# Substitutions in a minibinder against a Legionellales N-acetyltransferase

Target, an N-acetyltransferase from Legionellales: MKTLPPFPVLTINERISLREHAPTDAEAFFNYYTHPKVTEFNIAAPTPKTLQEAKEEVMYCRSLYYQRQGIYWAICEQSNPVMIGAIGIHLRSQHHGEIHYDLDVNYWNHGIMTQAMEIAITYCFEQMNLTTLEARTLKANIASIRILEKLGFQHDHCIEKYTSYTGQQYTIEVYQLHHE

Starting binder: MDYYEEIFKYLSSYEERKKRFLDPINKKDEKTRQKIYEQVIDFAPEEYREEFRKLIKNGGTIEDFDKAYNENEESRRIVNLFLIFMNMFLRRQV

Computed backbone of the complex, before any changes:
């Protein structure tokens, strides 16, 4: 296996950093990710019900980099090591990734997610040689769509009859961002 | 290091993960259950998809998963990975 470079820690001005997940992030993740507003549009899986379940998800996200299957960053404020959100990229192919993101509701409406995603997207295009990023959301998730549009994502197509883990069907809106 | 060796240190028991992920889906009819599992497989890295399809080809029932989990080390690893991808895929978007 080729040697991977050190995990890329990305700093956004003086306020926000994107860093590698640690097992101790599980508590912060558990606390903010179980908030109803954070998970309102999360049809894909039940939220973690225990700290152990949260830790499993954190450690899976961390492992993607070492498996060369993507990368997840924990979002933190510069002066505070406590995780407040996440940005992840799952590689779909050599040049195509799917972006995932979430943020503690207490940090909404301060431009944090947009700034964090700008830096992560730049890393994807410049350092990971991706040419396309894809994001999936529900039409009702206005906040997510607003962020995607600010970042230059454009609606590409939808996936009809996506079946949630509860068996309910949804239309998934697929947005894409391209880099030359 | 193994792709998933680090995460395996943190897995809850198979019985707990079965209750969390498989039991709710097993309550659905076979068509719905197969659709959900195929969506997980489409999310997973290509190298695992064939083994995952084998896991669900006879319906993807609890009995199918239990048999695979108890058959041998490699089959158990495939079940563990499927549940991990099921967790991640089903959690993070939309």
């Amino acid at each position: 296996m080729k040697t991977l470079p050190p995990f890329p820690v990305l700093t956004i001005n003086e306020r926000i950093s994107l860093r590698e997940h640690a097992p101790t992030d599980a508590e912060a993740f558990f606390n903010y990710y179980t908030h109803p507003k954070v998970t309102e549009f999360n049809i894909a899986a039940p939220t973690p019900k225990t700290l152990q379940e949260a830790k499993e998800e954190v450690m899976y996200c961390r492992s993607l980099y070492y498996q060369r299957q993507g990368i997840y960053w924990a979002i933190c404020e510069q002066s505070n090591p406590v995780m407040i959100g996440a940005i992840g990229i799952h590689l779909r192919s050599q040049h195509h990734g799917e972006i995932h993101y979430d943020l503690d509701v207490n940090y909404w409406n301060h431009g944090i997610m947009t700034q964090a995603m700008e830096i992560a997207i730049t890393y994807c295009f410049e350092q990971m040689n991706l040419t396309t990023l894809e994001a999936r959301t529900l039409k009702a998730n206005i906040a997510s769509i607003r962020i995607l549009e600010k970042l230059g994502f454009q609606h590409d197509h939808c996936i009809e009859k996506y079946t949630s883990y509860t068996g309910q069907q949804y239309t998934i809106e697929v947005y894409q961002l391209h880099h030359e | 290091m193994d792709y998933y060796e680090e995460i395996f240190k943190y897995l809850s028991s198979y019985e707990e993960r079965k209750k969390r992920f498989l039991d709710p889906i097993n309550k659905k009819d076979e068509k719905t259950r197969q659709k959900i599992y195929e969506q997980v497989i489409d999310f997973a890295p290509e190298e695992y998809r064939e083994e995952f399809r084998k896991l669900i080809k006879n319906g993807g029932t609890i009995e199918d998963f239990d048999k695979a989990y108890n058959e041998n080390e490699e089959s158990r690893r495939i079940v563990n990975l499927f549940l991990i991808f099921m967790n991640m895929f089903l959690r993070r978007q939309v």

All structures and changes in binding described here were predicted, not measured.

1. The binder substitutions Asn87Arg and Val94Ile were together predicted to stabilize the complex, and the variant became the running best. In helix 6, Asn87 had hydrogen-bonded to target Glu57, whereas the longer, positively charged arginine formed salt bridges with Glu56 and Glu57 and lay against Tyr60. The binder's last residue, 94, moved from target Thr137 and Leu138 to Asp102 and Trp108. Charge pairing and nonpolar packing may both have contributed.

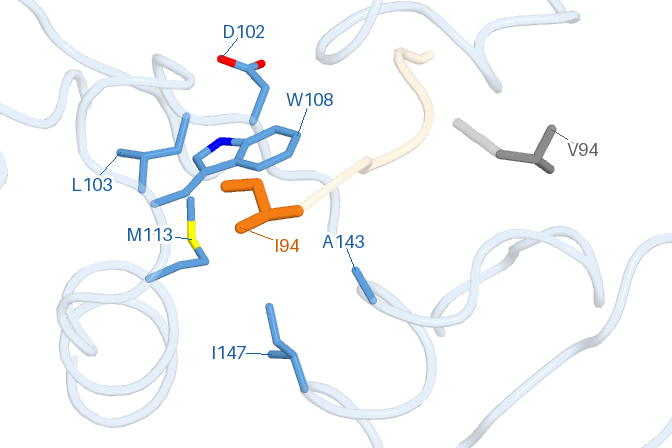
Val94Ile near target Asp102, Leu103 and Trp108, with the old binder overlaid on the new pose (old side chain gray, new orange, target residues blue). Dashes in these pictures mark polar contacts in a single prediction; some don't hold up in repeat predictions, and the text doesn't count them.

2. Arg87His with Arg92His was computed to be strongly unfavorable and was dropped. His87 hydrogen-bonded to target Glu57 but lost the salt bridges, as expected of a shorter, mostly neutral side chain. In the binder's C-terminal tail, residue 92 left target Tyr101 for Tyr72 and His100. The whole pose also shifted, so lost charge pairing may be only part of the explanation.

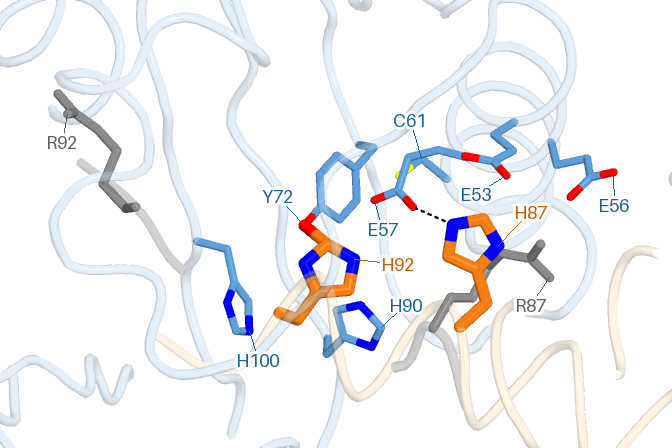
Arg87His and Arg92His, overlaid on the new pose, with target Glu56, Glu57, Tyr72 and His100.

3. The predicted effect of Phe21Tyr with Ile94Val was negative, and the running best stood. Phe21, in helix 2, had rested on target Pro46, while tyrosine only grazed Tyr165. Val94 exchanged target Asp102 and Trp108 for Tyr101 and a backbone hydrogen bond to Asn141. Poorer nonpolar packing at either position could account for the result.

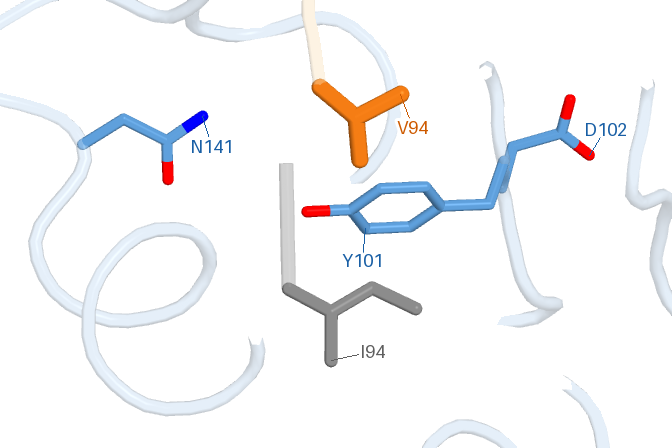
Ile94Val, overlaid on the new pose, with target Tyr101, Asp102 and Asn141.

4. Gln39Tyr and Gln93Met were predicted to destabilize the complex greatly and were discarded. Gln39, in helix 3, had hydrogen-bonded to the target backbone at Thr163, and Gln93, in the tail, had done so at Phe41. Losing these amides may have mattered, but the variant could not be placed reliably, leaving its contacts unknown.

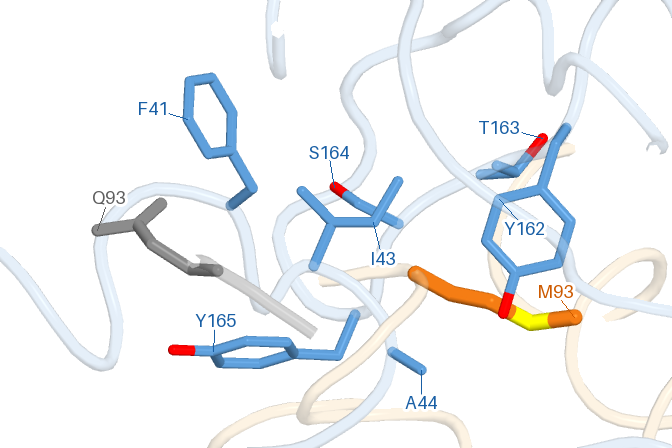
Gln93Met, overlaid on the earlier pose, with target Phe41, Ile43 and Ala44.

5. Phe89Pro with Leu90Phe was computed to be favorable, and both were carried forward. Just past helix 6, proline kept the contact with target Ala44, while residue 90 moved from target Tyr33 to Ala44 and Arg136. Proline may have stiffened the tail, and an aromatic ring can pack well against arginine, but the two contributions were not separated here.

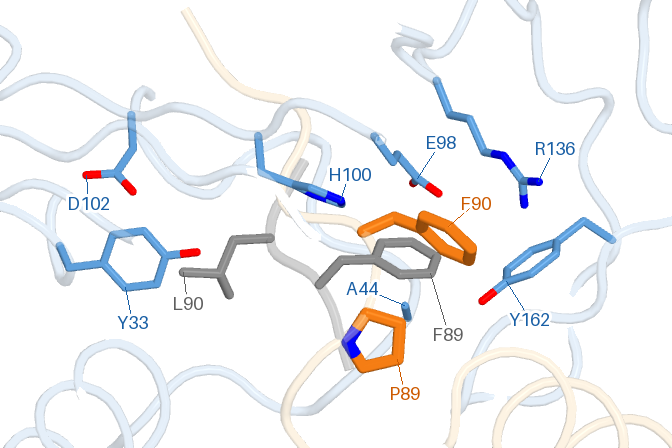
Phe89Pro and Leu90Phe with target Tyr33, Ala44 and Arg136.

6. Leu11Trp and Arg87Glu had a negative predicted effect and were not kept. Binder loop residue 11 lay against target Glu56 before and after. Glu87, however, gave up the salt bridges to target Glu56 and Glu57 and placed a negative charge near Glu56, making the charge reversal the likelier cause.

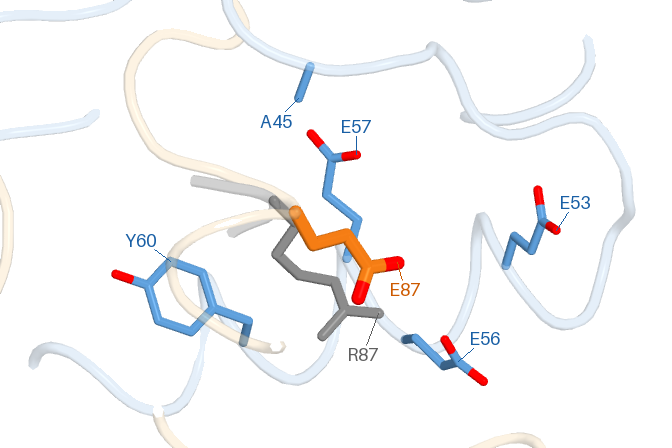
Arg87Glu with target Glu53, Glu56, Glu57 and Tyr60.

7. Met1Leu with Arg91Lys was computed to be about neutral, leaving the running best in place. The binder's first residue had little contact in either form. In the tail, Arg91 had packed against target Phe29 and Tyr72 and paired with Asp102, whereas lysine only brushed Tyr33, Asn42 and Cys61. The arginine's contacts apparently added little.

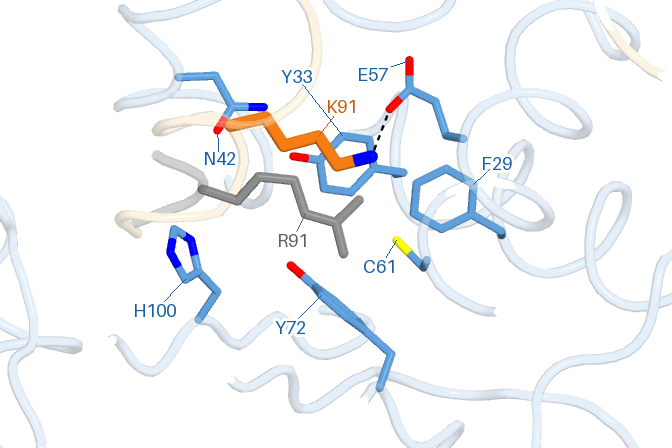
Arg91Lys with target Phe29, Tyr33, Asn42 and Tyr72.

8. Tyr4Ser and Ile7Glu, both in helix 1, left predicted stability about the same and were not retained. Ser4 lost the tyrosine's packing against target Gln67 and its hydrogen bond to Gln69. Residue 7 left target Ser63 and scarcely reached Gln67. This end of the helix therefore seemed peripheral.

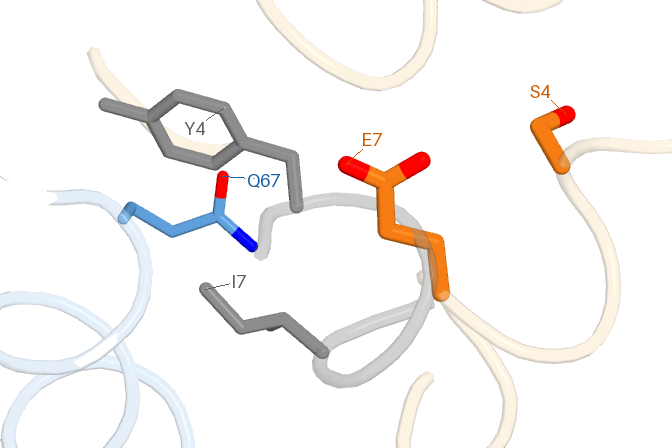
Tyr4Ser and Ile7Glu, overlaid on the new pose, with target Gln67.

9. The predicted effect of Ser12Ala with Arg91Trp was negligible, and neither was kept. Ala12 lost a side-chain hydrogen bond to target Glu56 but preserved the one from its backbone. Trp91 settled against target Arg136 and Ile172 instead of pairing with Asp102, and binder Phe90 gained a backbone hydrogen bond to target His100. The new contacts may have offset the losses.

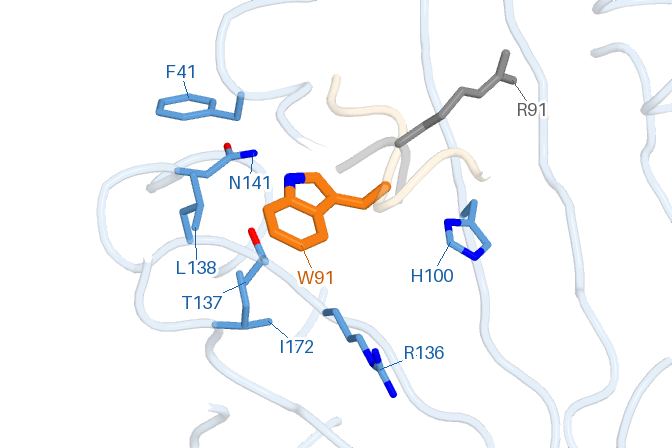
Arg91Trp with target His100, Arg136 and Ile172.

10. Phe85Met and Phe90Leu were predicted neither to stabilize nor to destabilize the complex appreciably, so the running best stayed. Met85, in helix 6, lost contact with target Tyr60. Leu90 left target Ala44 and Arg136 for glancing contacts that included Phe29 and Tyr33. The contacts did not explain why removing both rings cost so little.

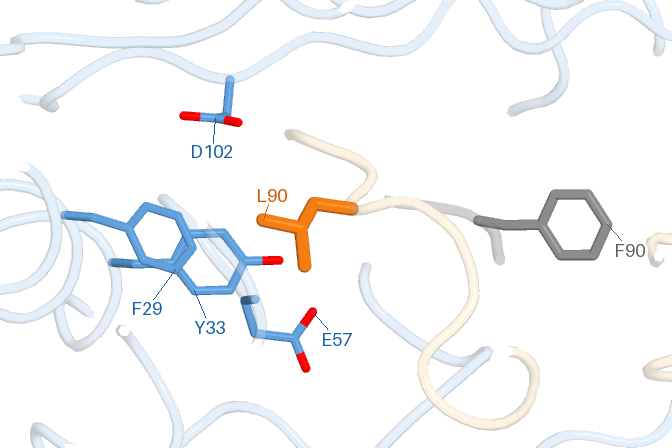
Phe90Leu, overlaid on the new pose, with target Phe29, Tyr33 and Glu57.

11. Phe43Asn with Arg91Asn made little computed difference and was set aside. In helix 3, Asn43 lost the packing and backbone hydrogen bond to target Arg92, and in the tail Asn91 made only faint contacts. The binder's own Arg92 took over the contact with target Phe29 and the salt bridge to Asp102, suggesting that one tail arginine could stand in for its neighbor.

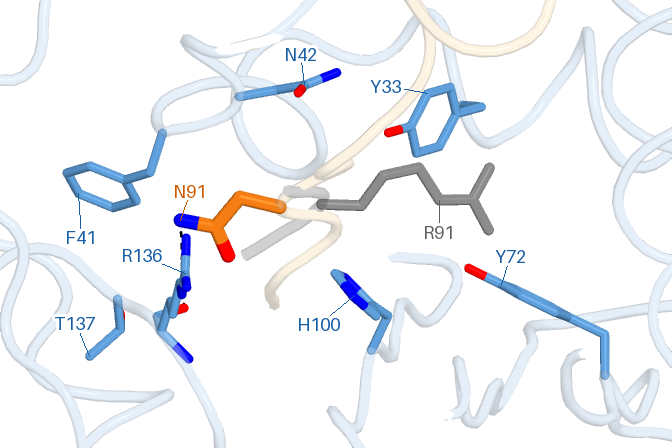
Arg91Asn with target Phe41, Asn42, His100 and Arg136.

12. Arg91Ser and Gln93Thr were computed to be roughly neutral and were not carried forward. Ser91 hardly met the target, and binder Arg92 again paired with target Asp102. Residue 93 traded packing against target Tyr33 and Asp102 for backbone pairing with Tyr101 and a hydrogen bond to Asn141. The tail appeared to have several comparable arrangements.

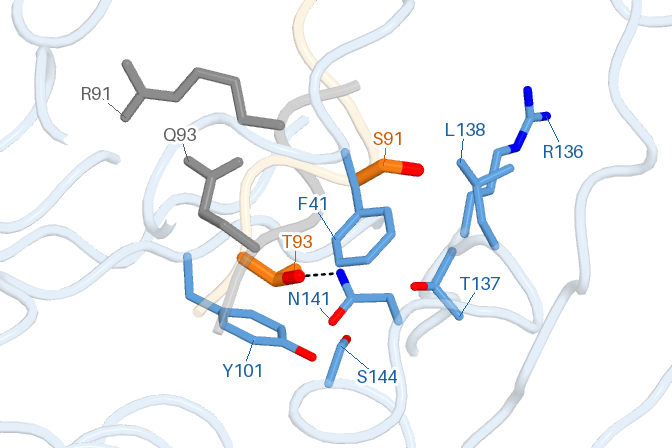
Arg91Ser and Gln93Thr with target Phe41, Tyr101 and Asn141.

13. Phe85Leu with Ile94Met had no clear predicted effect, and the running best was unchanged. Leu85 only skimmed target Tyr60, again suggesting that this binder position did not need a ring. Residue 94 moved from target Tyr101, Met113 and Ile147 to Trp108, so methionine may simply have supplied similar nonpolar packing.

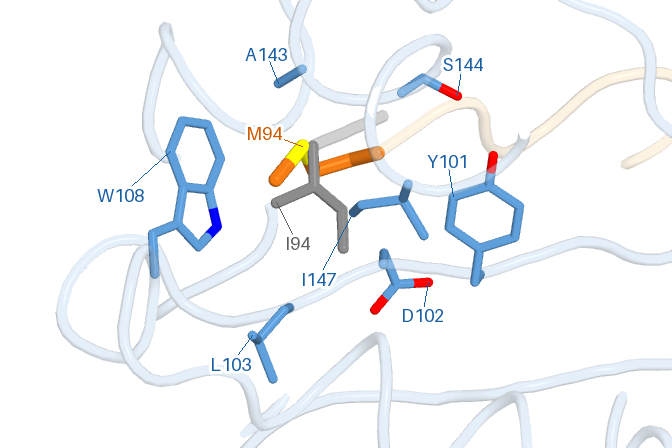
Ile94Met with target Tyr101, Trp108 and Ile147.

14. For Tyr10Asn with Lys28Asn, the predicted effect was positive, giving a new running best. In helix 1, Asn10 kept the backbone hydrogen bond to target Gln52 and the contact with Met59, but released Pro23 and Lys55. Binder loop residue 28 lost its hydrogen bond to the backbone of target Thr166, while binder Pro24 gained packing against target Tyr165. Since contacts were mostly lost, they offered no clear reason for the gain.

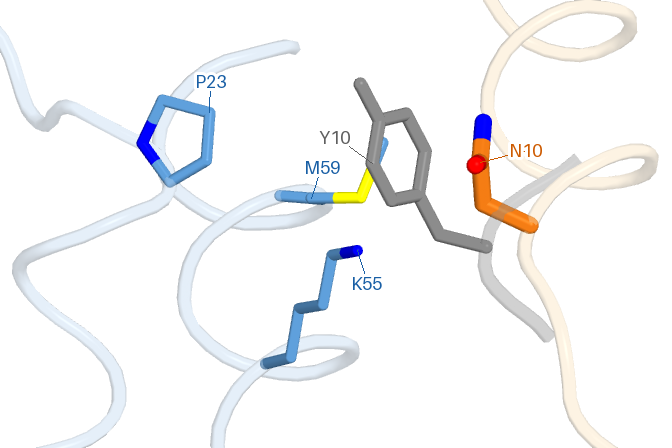
Tyr10Asn with target Pro23, Lys55 and Met59.

15. Arg20Glu and Gln39Glu were predicted to destabilize the complex severely and were dropped. From helix 2, Arg20 had formed salt bridges with target Glu53 and Glu57 and a hydrogen bond to the Pro46 backbone. Glu20 instead brought a like charge close to target Glu53 and Glu56. Glu39 still touched target Tyr162 but lost the hydrogen bond to the Thr163 backbone, consistent with a carboxylate lacking the amide's donor group. Both repulsion and the lost bonds plausibly contributed.

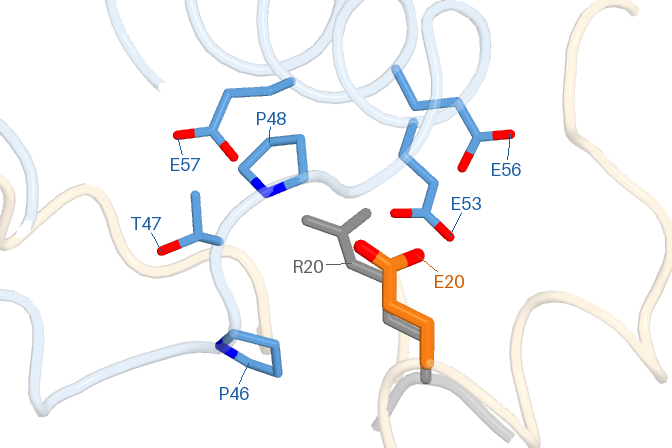
Arg20Glu with target Pro46, Glu53, Glu56 and Glu57.

16. Pro24Phe with Met88Val was computed to be highly unfavorable, and neither was retained. Met88 had reached from helix 6 into a pocket lined by target Tyr60, Cys61, Tyr72 and His90, whereas the short, branched valine met only Glu57 and Tyr60. In helix 2, Phe24 made weaker contact with target Tyr165 than proline had. An underfilled pocket was a plausible cause, though the substitution at 24 could have shared in it.

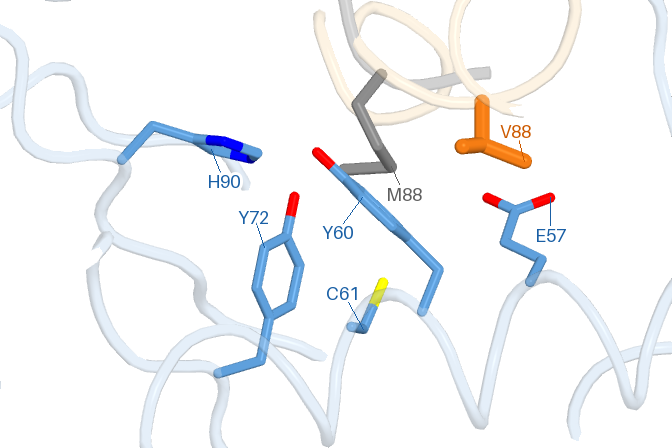
Met88Val with target Tyr60, Cys61, Tyr72 and His90.

17. Phe90Tyr and Arg92Tyr left computed stability essentially unchanged and were not adopted. Residue 90 moved from target Ala44 and Tyr162 to Tyr33 and Cys61. Tyr92 lost the arginine's salt bridge to target Glu98 and its hydrogen bond to the Arg136 backbone, making only light contacts elsewhere. These particular tail interactions seemed dispensable.

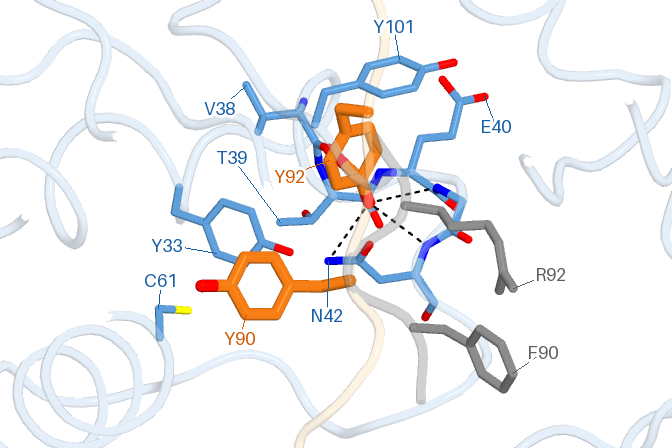
Phe90Tyr and Arg92Tyr, overlaid on the new pose, with target Tyr33, Phe41, Cys61 and Tyr101.

The best design overall came from step 14 and carried Tyr10Asn, Lys28Asn, Asn87Arg, Phe89Pro, Leu90Phe and Val94Ile. It was predicted to form a far more stable complex than the starting binder, and its interface was modelled with confidence.

Final binder: MDYYEEIFKNLSSYEERKKRFLDPINKNDEKTRQKIYEQVIDFAPEEYREEFRKLIKNGGTIEDFDKAYNENEESRRIVNLFLIFMRMPFRRQI

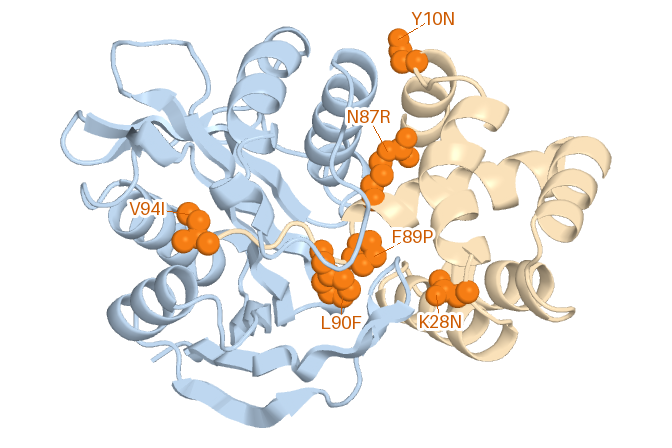
The whole final complex, with the target pale blue, the binder pale orange and side chains that differ from the start as orange spheres.

Because substitutions came in pairs, the preferences of single positions remain inferences. The predictions favored arginine at binder positions 20 and 87, facing the target's acidic Glu53, Glu56 and Glu57. They also favored a long, flexible nonpolar side chain at binder position 88 for the pocket around target Tyr60 and Tyr72, and glutamine at binder position 39 to hydrogen-bond with the target backbone at Thr163. On the binder, a sizable nonpolar residue such as isoleucine or methionine suited position 94, Phe21 and Pro24 seemed worth keeping, and the pairs Asn10 with Asn28 and Pro89 with Phe90 were computed to help. Positions 1, 4, 7, 12, 43, 85 and 90 to 93 tolerated at least some substitutions, most clearly 91. The predictions weighed against acidic residues facing the target's glutamates, histidines in place of both Arg87 and Arg92, a short side chain at 88 and loss of the amide at 39.